# Substitutions at the interface between a nanobody and YtxJ

Target, the bacillithiol system redox-active protein YtxJ from Crocinitomicaceae: MGLFSSKKNTNSNVNWIPLNSIEQLNELTEFSKEKPVVIFKHSTRCSISTMSKSRLDSNWVGTDEDAVMVYLDLIKYRDLSTQIASDFNIMHESPQILVIKNGVCTYSATHGNIDAKLVKAAL

Starting nanobody (VHH): QVQLQESGGGLVEAGGSLRLSCLGSGLASRFLIVGWFRQAPGKEREFVASIFLRSGGTNYADSVKGRFTISRDNAKNTVYLQMSSLKPEDTAVYYCAGRTLSGDVVWGQGTQVTVSS

The site combined the target's N-terminal segment, including L3 and F4, with a helical surface bearing acidic E23, E27 and E34 beside hydrophobic L28 and F31. The nanobody's CDR1 and CDR2 met both regions, while CDR3 also reached target N15, I17, D64 and V68. Each chain is numbered sequentially, without an antibody numbering scheme. All structures and effects on binding were predicted computationally, and none was measured in the laboratory. Each step was compared with the baseline, the best design up to that point.

## The helical surface and its neighboring residues

In step 1, L to F at position 101 in CDR3 was predicted to improve binding. The leucine had rested against target F31 and V68, and the phenylalanine kept these contacts while also reaching L28. The larger ring probably filled this hydrophobic patch more completely. Although binder R54 lost its salt bridge to target E27, the variant became the baseline.

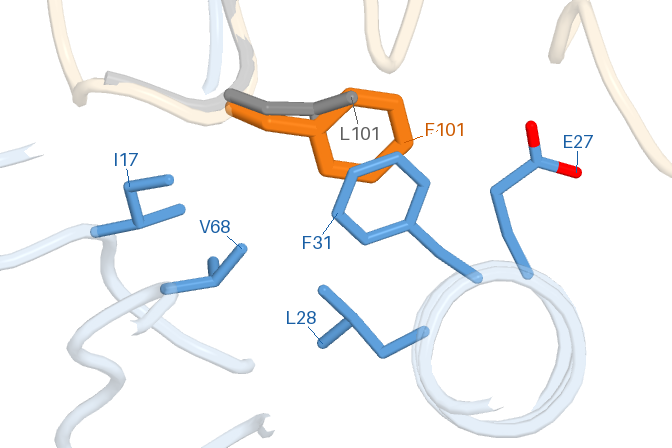
L to F at position 101 near target L28, F31 and V68, with the old side chain gray, the new one orange and target residues blue. Throughout, dashed lines are the polar contacts of just the one model drawn; the discussion ignores those that don't recur across predictions.

Step 2, F to D at position 52 in CDR2, was computed to be highly unfavorable. F52 had lain across target L3, E23, Q24 and E27, whereas the variant could not be placed reliably. Aspartate removed a broad nonpolar surface and would have put negative charge beside the target's glutamates, either of which could explain the result.

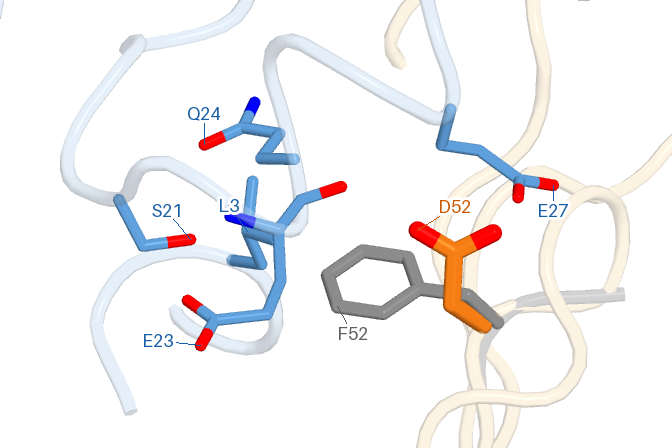
F to D at position 52, overlaid on the earlier pose, with target L3, E23, Q24 and E27.

G to S at position 103 in CDR3, step 3, left predicted binding essentially unchanged. The glycine had only grazed target N15 and I17, while the serine packed against N15 and hydrogen-bonded to the W16 backbone. Losses nearby may have offset this: binder R99 left target I17, F101 left target L28, and S102 lost its backbone hydrogen bond to target N15. Glycine was retained.

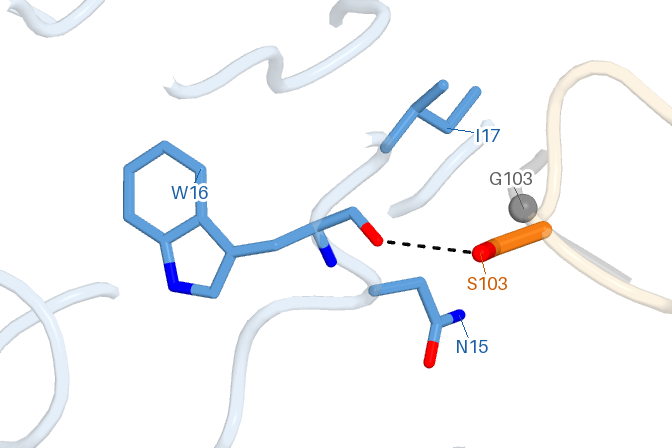
G to S at position 103, with target N15, W16 and I17.

In step 4, G to F at position 35 in CDR1 gave a far poorer predicted binder. The glycine had made marginal contact with target F4, and no dependable complex emerged with phenylalanine. There may have been no room for a ring so close to the target's own aromatic side chain.

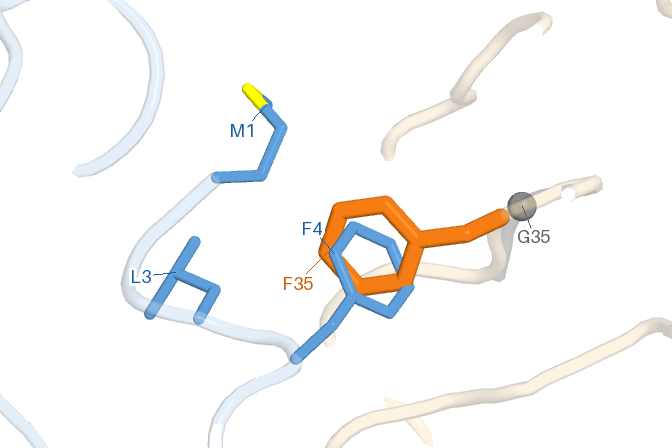
G to F at position 35, overlaid on the earlier pose, with target M1, L3 and F4.

Step 5, L to N at position 32 in CDR1, was predicted to be severely damaging. The leucine had spanned target L3, Q24, E27 and L28, but the asparagine kept only E27. Binder L53 lost its backbone hydrogen bond to target E27, and R99 its contact with target I17. New salt bridges, from binder R54 to target E27 and binder D104 to target K8, apparently could not replace a hydrophobic link between the two parts of the site.

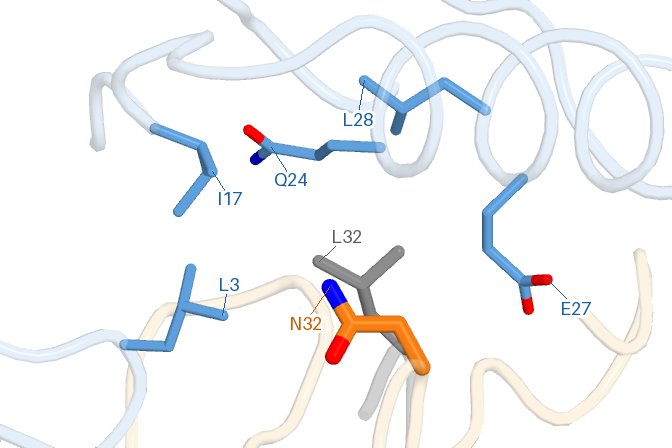
L to N at position 32, with target L3, Q24, E27 and L28.

Step 6 combined I to V at position 33 in CDR1 with D to N at position 104 in CDR3, and underperformed in silico. Both positions kept their partners, with valine against target L3 and F4 and asparagine hydrogen-bonded to target N15. However, binder L32 and R99 both lost target L3, and L32 also lost target E27. This suggested looser packing, which could not be assigned to either substitution alone.

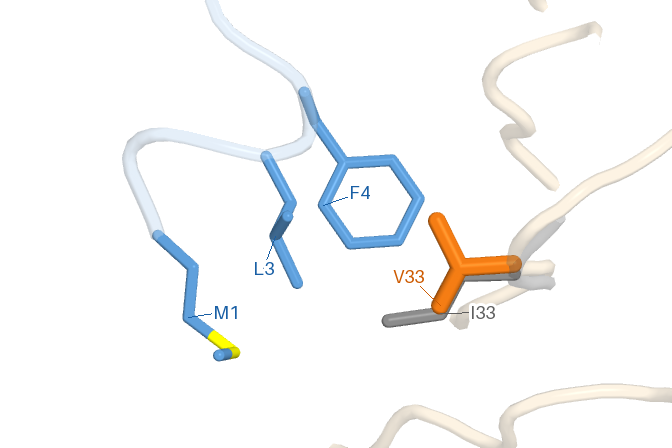
I to V at position 33, with target M1, L3 and F4.

A to Y at position 97 in CDR3, step 7, was predicted to be tolerated, without a gain. The alanine had contacted target F4, whereas the tyrosine met target I17 in a different binding pose. The result therefore did not show that the original arrangement could accommodate a large ring, and alanine was kept.

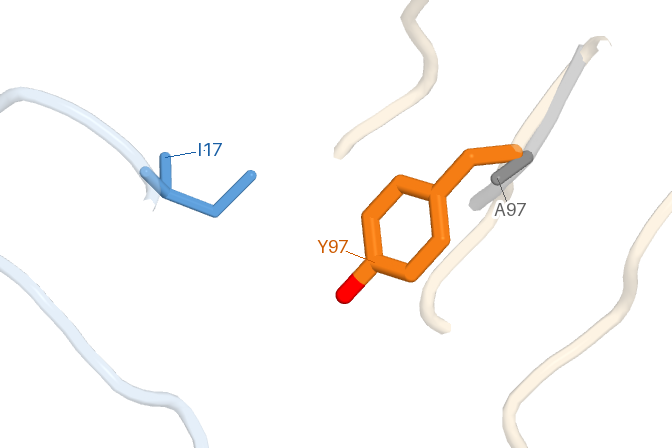
A to Y at position 97, with target I17 and the old binder overlaid on the new pose.

In step 8, S to T at position 55 and G to S at position 57, both in CDR2, were together predicted to be advantageous. Threonine preserved the serine's backbone and side-chain hydrogen bonds to target E27 and added packing against N26 and E27. Position 57, previously without a stable partner, now brushed target E23. The extra methyl group of threonine offered a plausible explanation, although neither substitution was tested alone. Both entered the baseline.

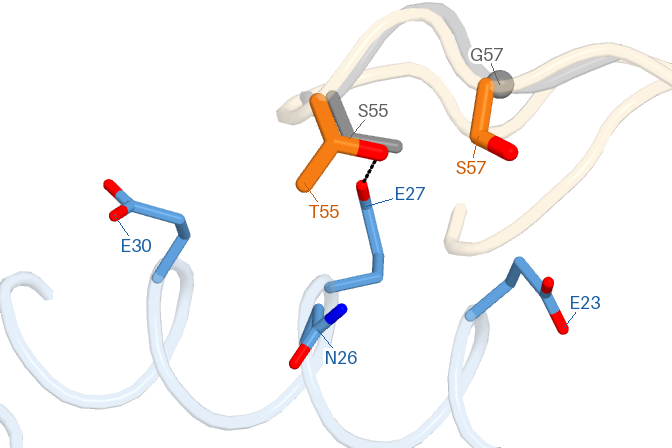
S to T at position 55 and G to S at position 57, with target E23, N26, E27 and E30.

Step 9 paired T to E at position 55 with T to I at position 100 in CDR3, and was predicted to impair binding greatly. Binder T55 had hydrogen-bonded to target E27, and T100 had lightly touched target I17; the variant had no reliable pose. Replacing a hydroxyl with a carboxylate next to E27 could have caused repulsion, but a contribution from the isoleucine could not be excluded.

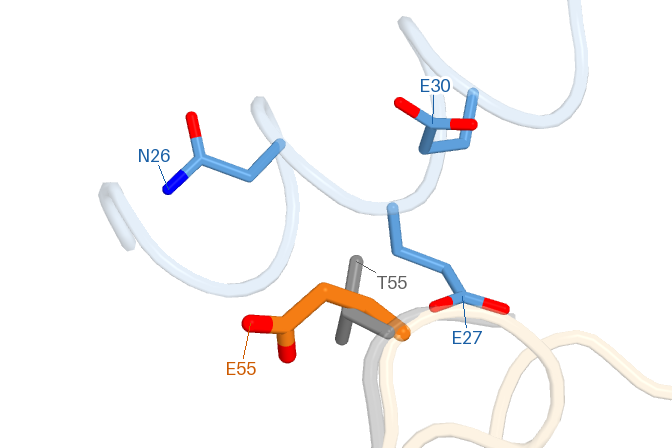
T to E at position 55, overlaid on the earlier pose, with target N26, E27 and E30.

## The target's N-terminal segment and the CDR3 edge

In step 10, G to S at position 35 was computed to be unfavorable. The nanobody adopted a different pose, in which the serine skimmed target I17 instead of lying near F4 as the glycine had. Together with step 4, this suggested that even a small side chain was hard to accommodate here.

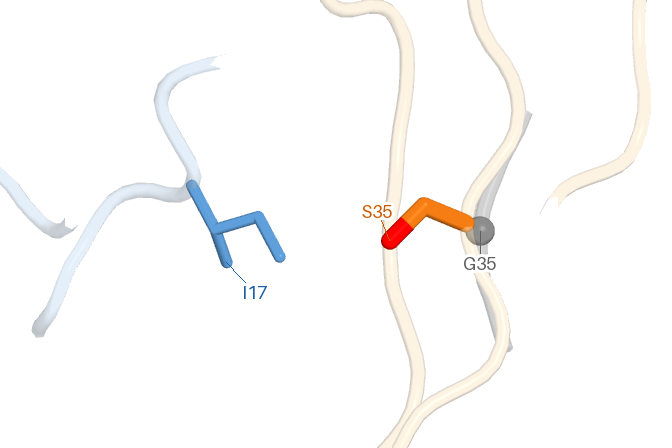
G to S at position 35, with target I17 and the old binder overlaid on the new pose.

Step 11, N to M at position 59 in CDR2, performed about as well as the baseline in silico. The asparagine had made no persistent contact, while the methionine packed against target M1. A contact with a potentially mobile chain end may have been worth little, and the substitution was not carried forward.

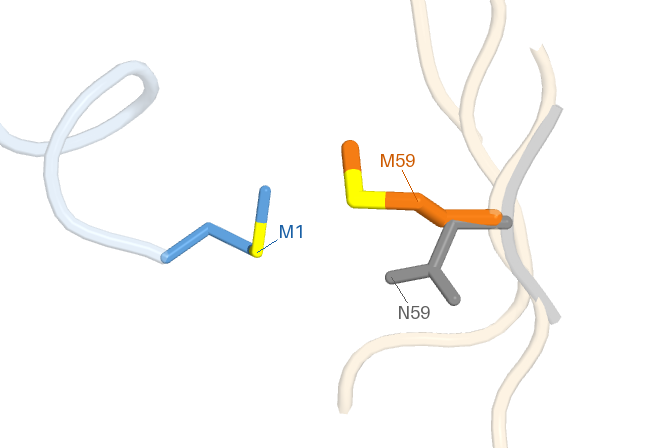
N to M at position 59, with target M1.

S to L at position 29 in CDR1 and V to R at position 105 in CDR3, step 12, produced a much poorer predicted binder. Binder S29 had been at the fringe of target F31, and V105 had packed against target F4. The variant could not be positioned with confidence. A long, charged arginine seemed ill suited to the F4 ring, although its effect was not separated from that of the leucine.

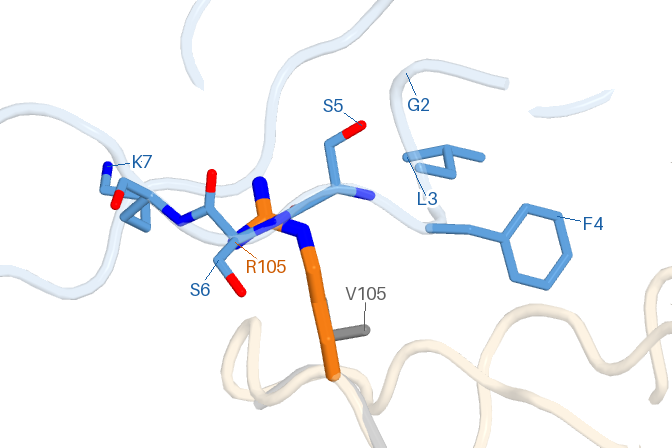
V to R at position 105, overlaid on the earlier pose, with target residues G2 through K7.

In step 13, G to R at position 98 and V to D at position 105, both in CDR3, were computed to be strongly unfavorable. Both original residues had bordered target F4, the glycine loosely and the valine closely, and no convincing complex was obtained after the change. Charged groups around this hydrophobic ring were a likely cause, with either or both substitutions responsible.

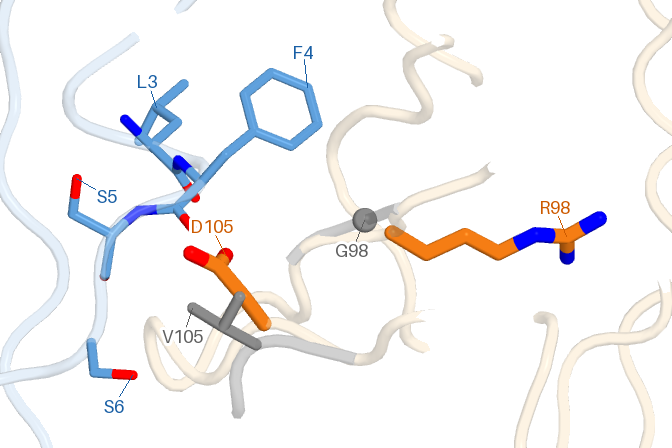
G to R at position 98 and V to D at position 105, overlaid on the earlier pose, with target L3, F4, S5 and S6.

Step 14 combined G to F at position 35 with S to G at position 102 in CDR3, and underperformed by a wide margin in silico. Binder G35 had been near target F4, while S102 had contacted target D64 and formed a backbone hydrogen bond to N15. The variant's pose was uncertain. Because phenylalanine at position 35 had behaved similarly alone, little could be learned about position 102.

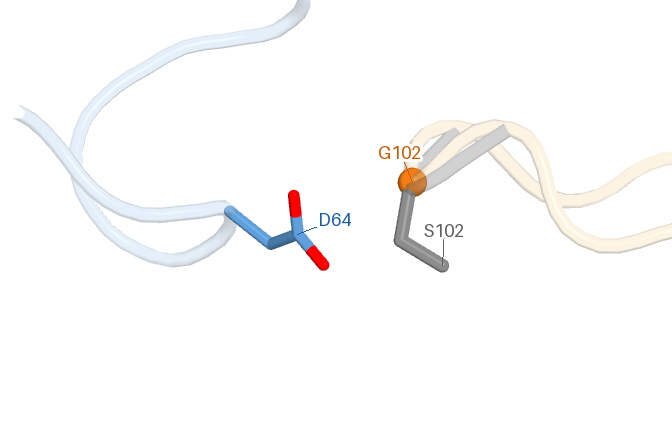
S to G at position 102, overlaid on the earlier pose, with target D64.

## CDR1 and CDR2 around target L3, F4 and E27

In step 15, I to L at position 33 with L to Y at position 53 in CDR2 was predicted to impair binding. Position 33 still contacted target L3 and F4, and position 53 kept its backbone hydrogen bond to target E27. Binder R54 gained a salt bridge to target E27 and packing against E30, but binder L32, R99 and D104 lost target L3, I17 and N15, respectively. Either altered side chain could have shifted the surrounding fit.

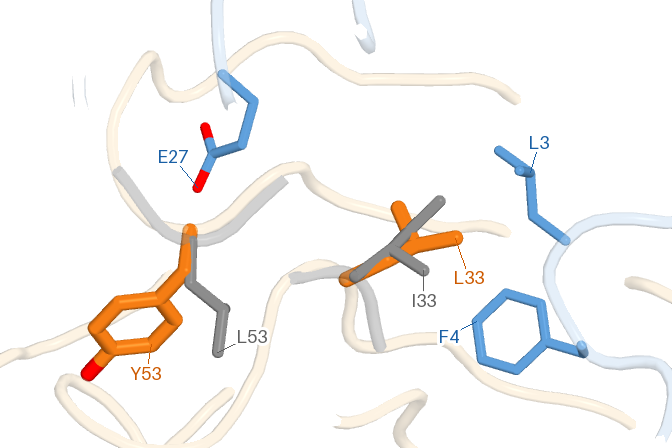
I to L at position 33 and L to Y at position 53, with target L3, F4 and E27.

Step 16, I to V at position 33 with L to G at position 53, was predicted to be tolerated but brought no advantage, and was not adopted. Valine retained target L3 and F4, and glycine retained the backbone hydrogen bond to target E27, which requires no side chain. Binder L32 exchanged target E27 for I17, R54 gained target E30, and T55 lost target N26. Valine was thus acceptable in this combination, which cautioned against blaming it alone for step 6.

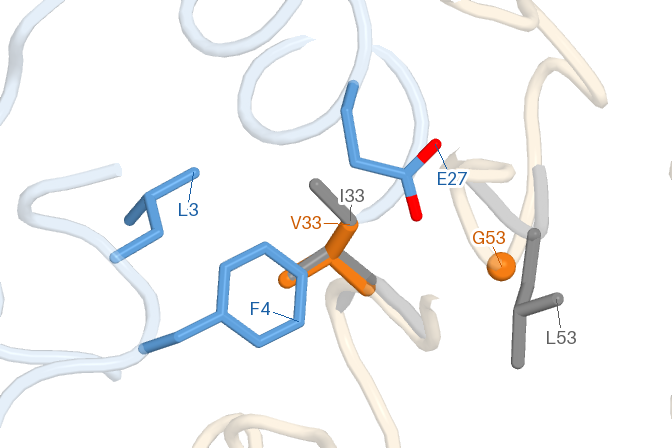
I to V at position 33 and L to G at position 53, with target L3, F4 and E27.

I to R at position 33, step 17, was predicted to be highly damaging. The isoleucine had sat against target L3 and F4, and arginine left no trustworthy pose. Its length and charge were probably incompatible with this nonpolar contact, which valine and leucine had both maintained.

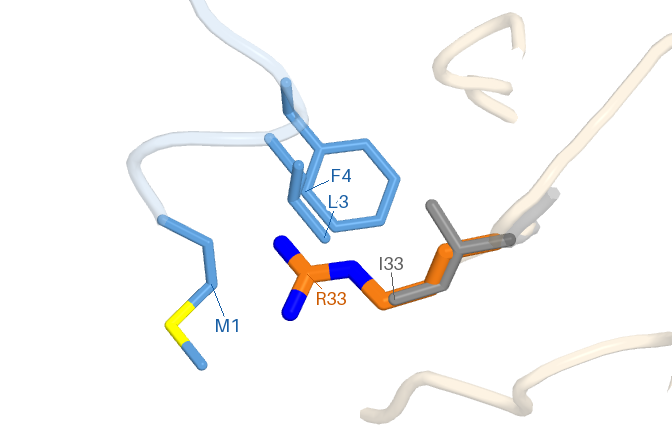
I to R at position 33, overlaid on the earlier pose, with target M1, L3 and F4.

In step 18, S to G at position 50 in CDR2 yielded a poorer predicted binder. The serine had packed against target F4, whereas the glycine had no lasting partner. Binder L32, R99 and D104 lost target L3, I17 and N15, respectively, although R54 regained its salt bridge to target E27. Even this small side chain appeared to help seat F4.

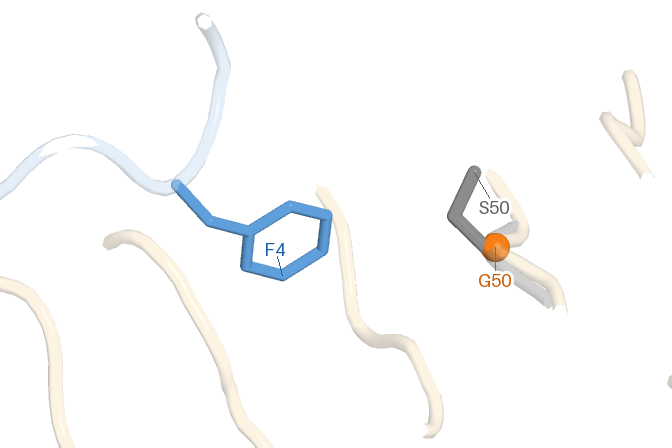
S to G at position 50, with target F4.

## The whole interface

The best design was the baseline established in step 8, carrying L to F at position 101, S to T at position 55 and G to S at position 57. It far outperformed the starting nanobody in silico, and its interface was predicted with confidence.

Final nanobody: QVQLQESGGGLVEAGGSLRLSCLGSGLASRFLIVGWFRQAPGKEREFVASIFLRTGSTNYADSVKGRFTISRDNAKNTVYLQMSSLKPEDTAVYYCAGRTFSGDVVWGQGTQVTVSS

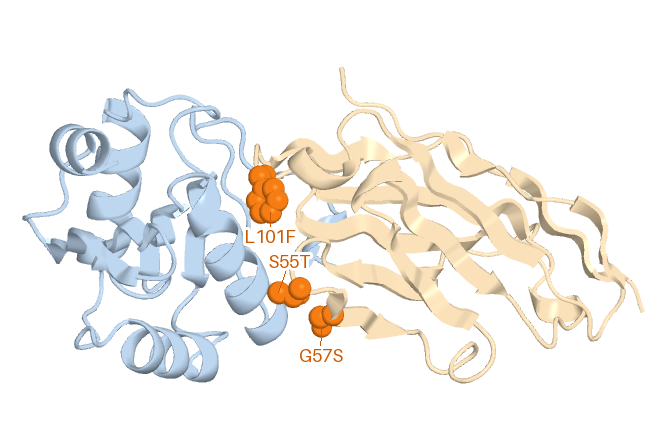
The final complex, with the target pale blue, the binder pale orange and side chains that differ from the start shown as orange spheres.

The predictions favored a close-fitting, largely nonpolar surface around target L3 and F4. On the binder, this meant aliphatic L32 and I33 and aromatic F52 against L3, with I33, F37, A97 and V105 around F4. Serine was preferred to glycine at position 50, and glycine to either alternative tried at position 35. Binder R99 also held the N-terminal segment through hydrogen bonds to the backbone of target L3 and S5.

Along the helical surface, the predictions favored an aromatic residue at binder position 101 against target L28, F31 and V68. Target E27 was held by the backbone of binder residues 53 to 55 and by a hydroxyl at position 55, best supplied as T55 together with S57, while binder R54 paired with target E34.

The predictions disfavored variants that put charge around target F4, acidic residues facing target E27, or a polar residue in place of binder L32. Added contacts with target M1 or W16 brought no computed benefit, and extra salt bridges did not rescue variants that had lost hydrophobic packing.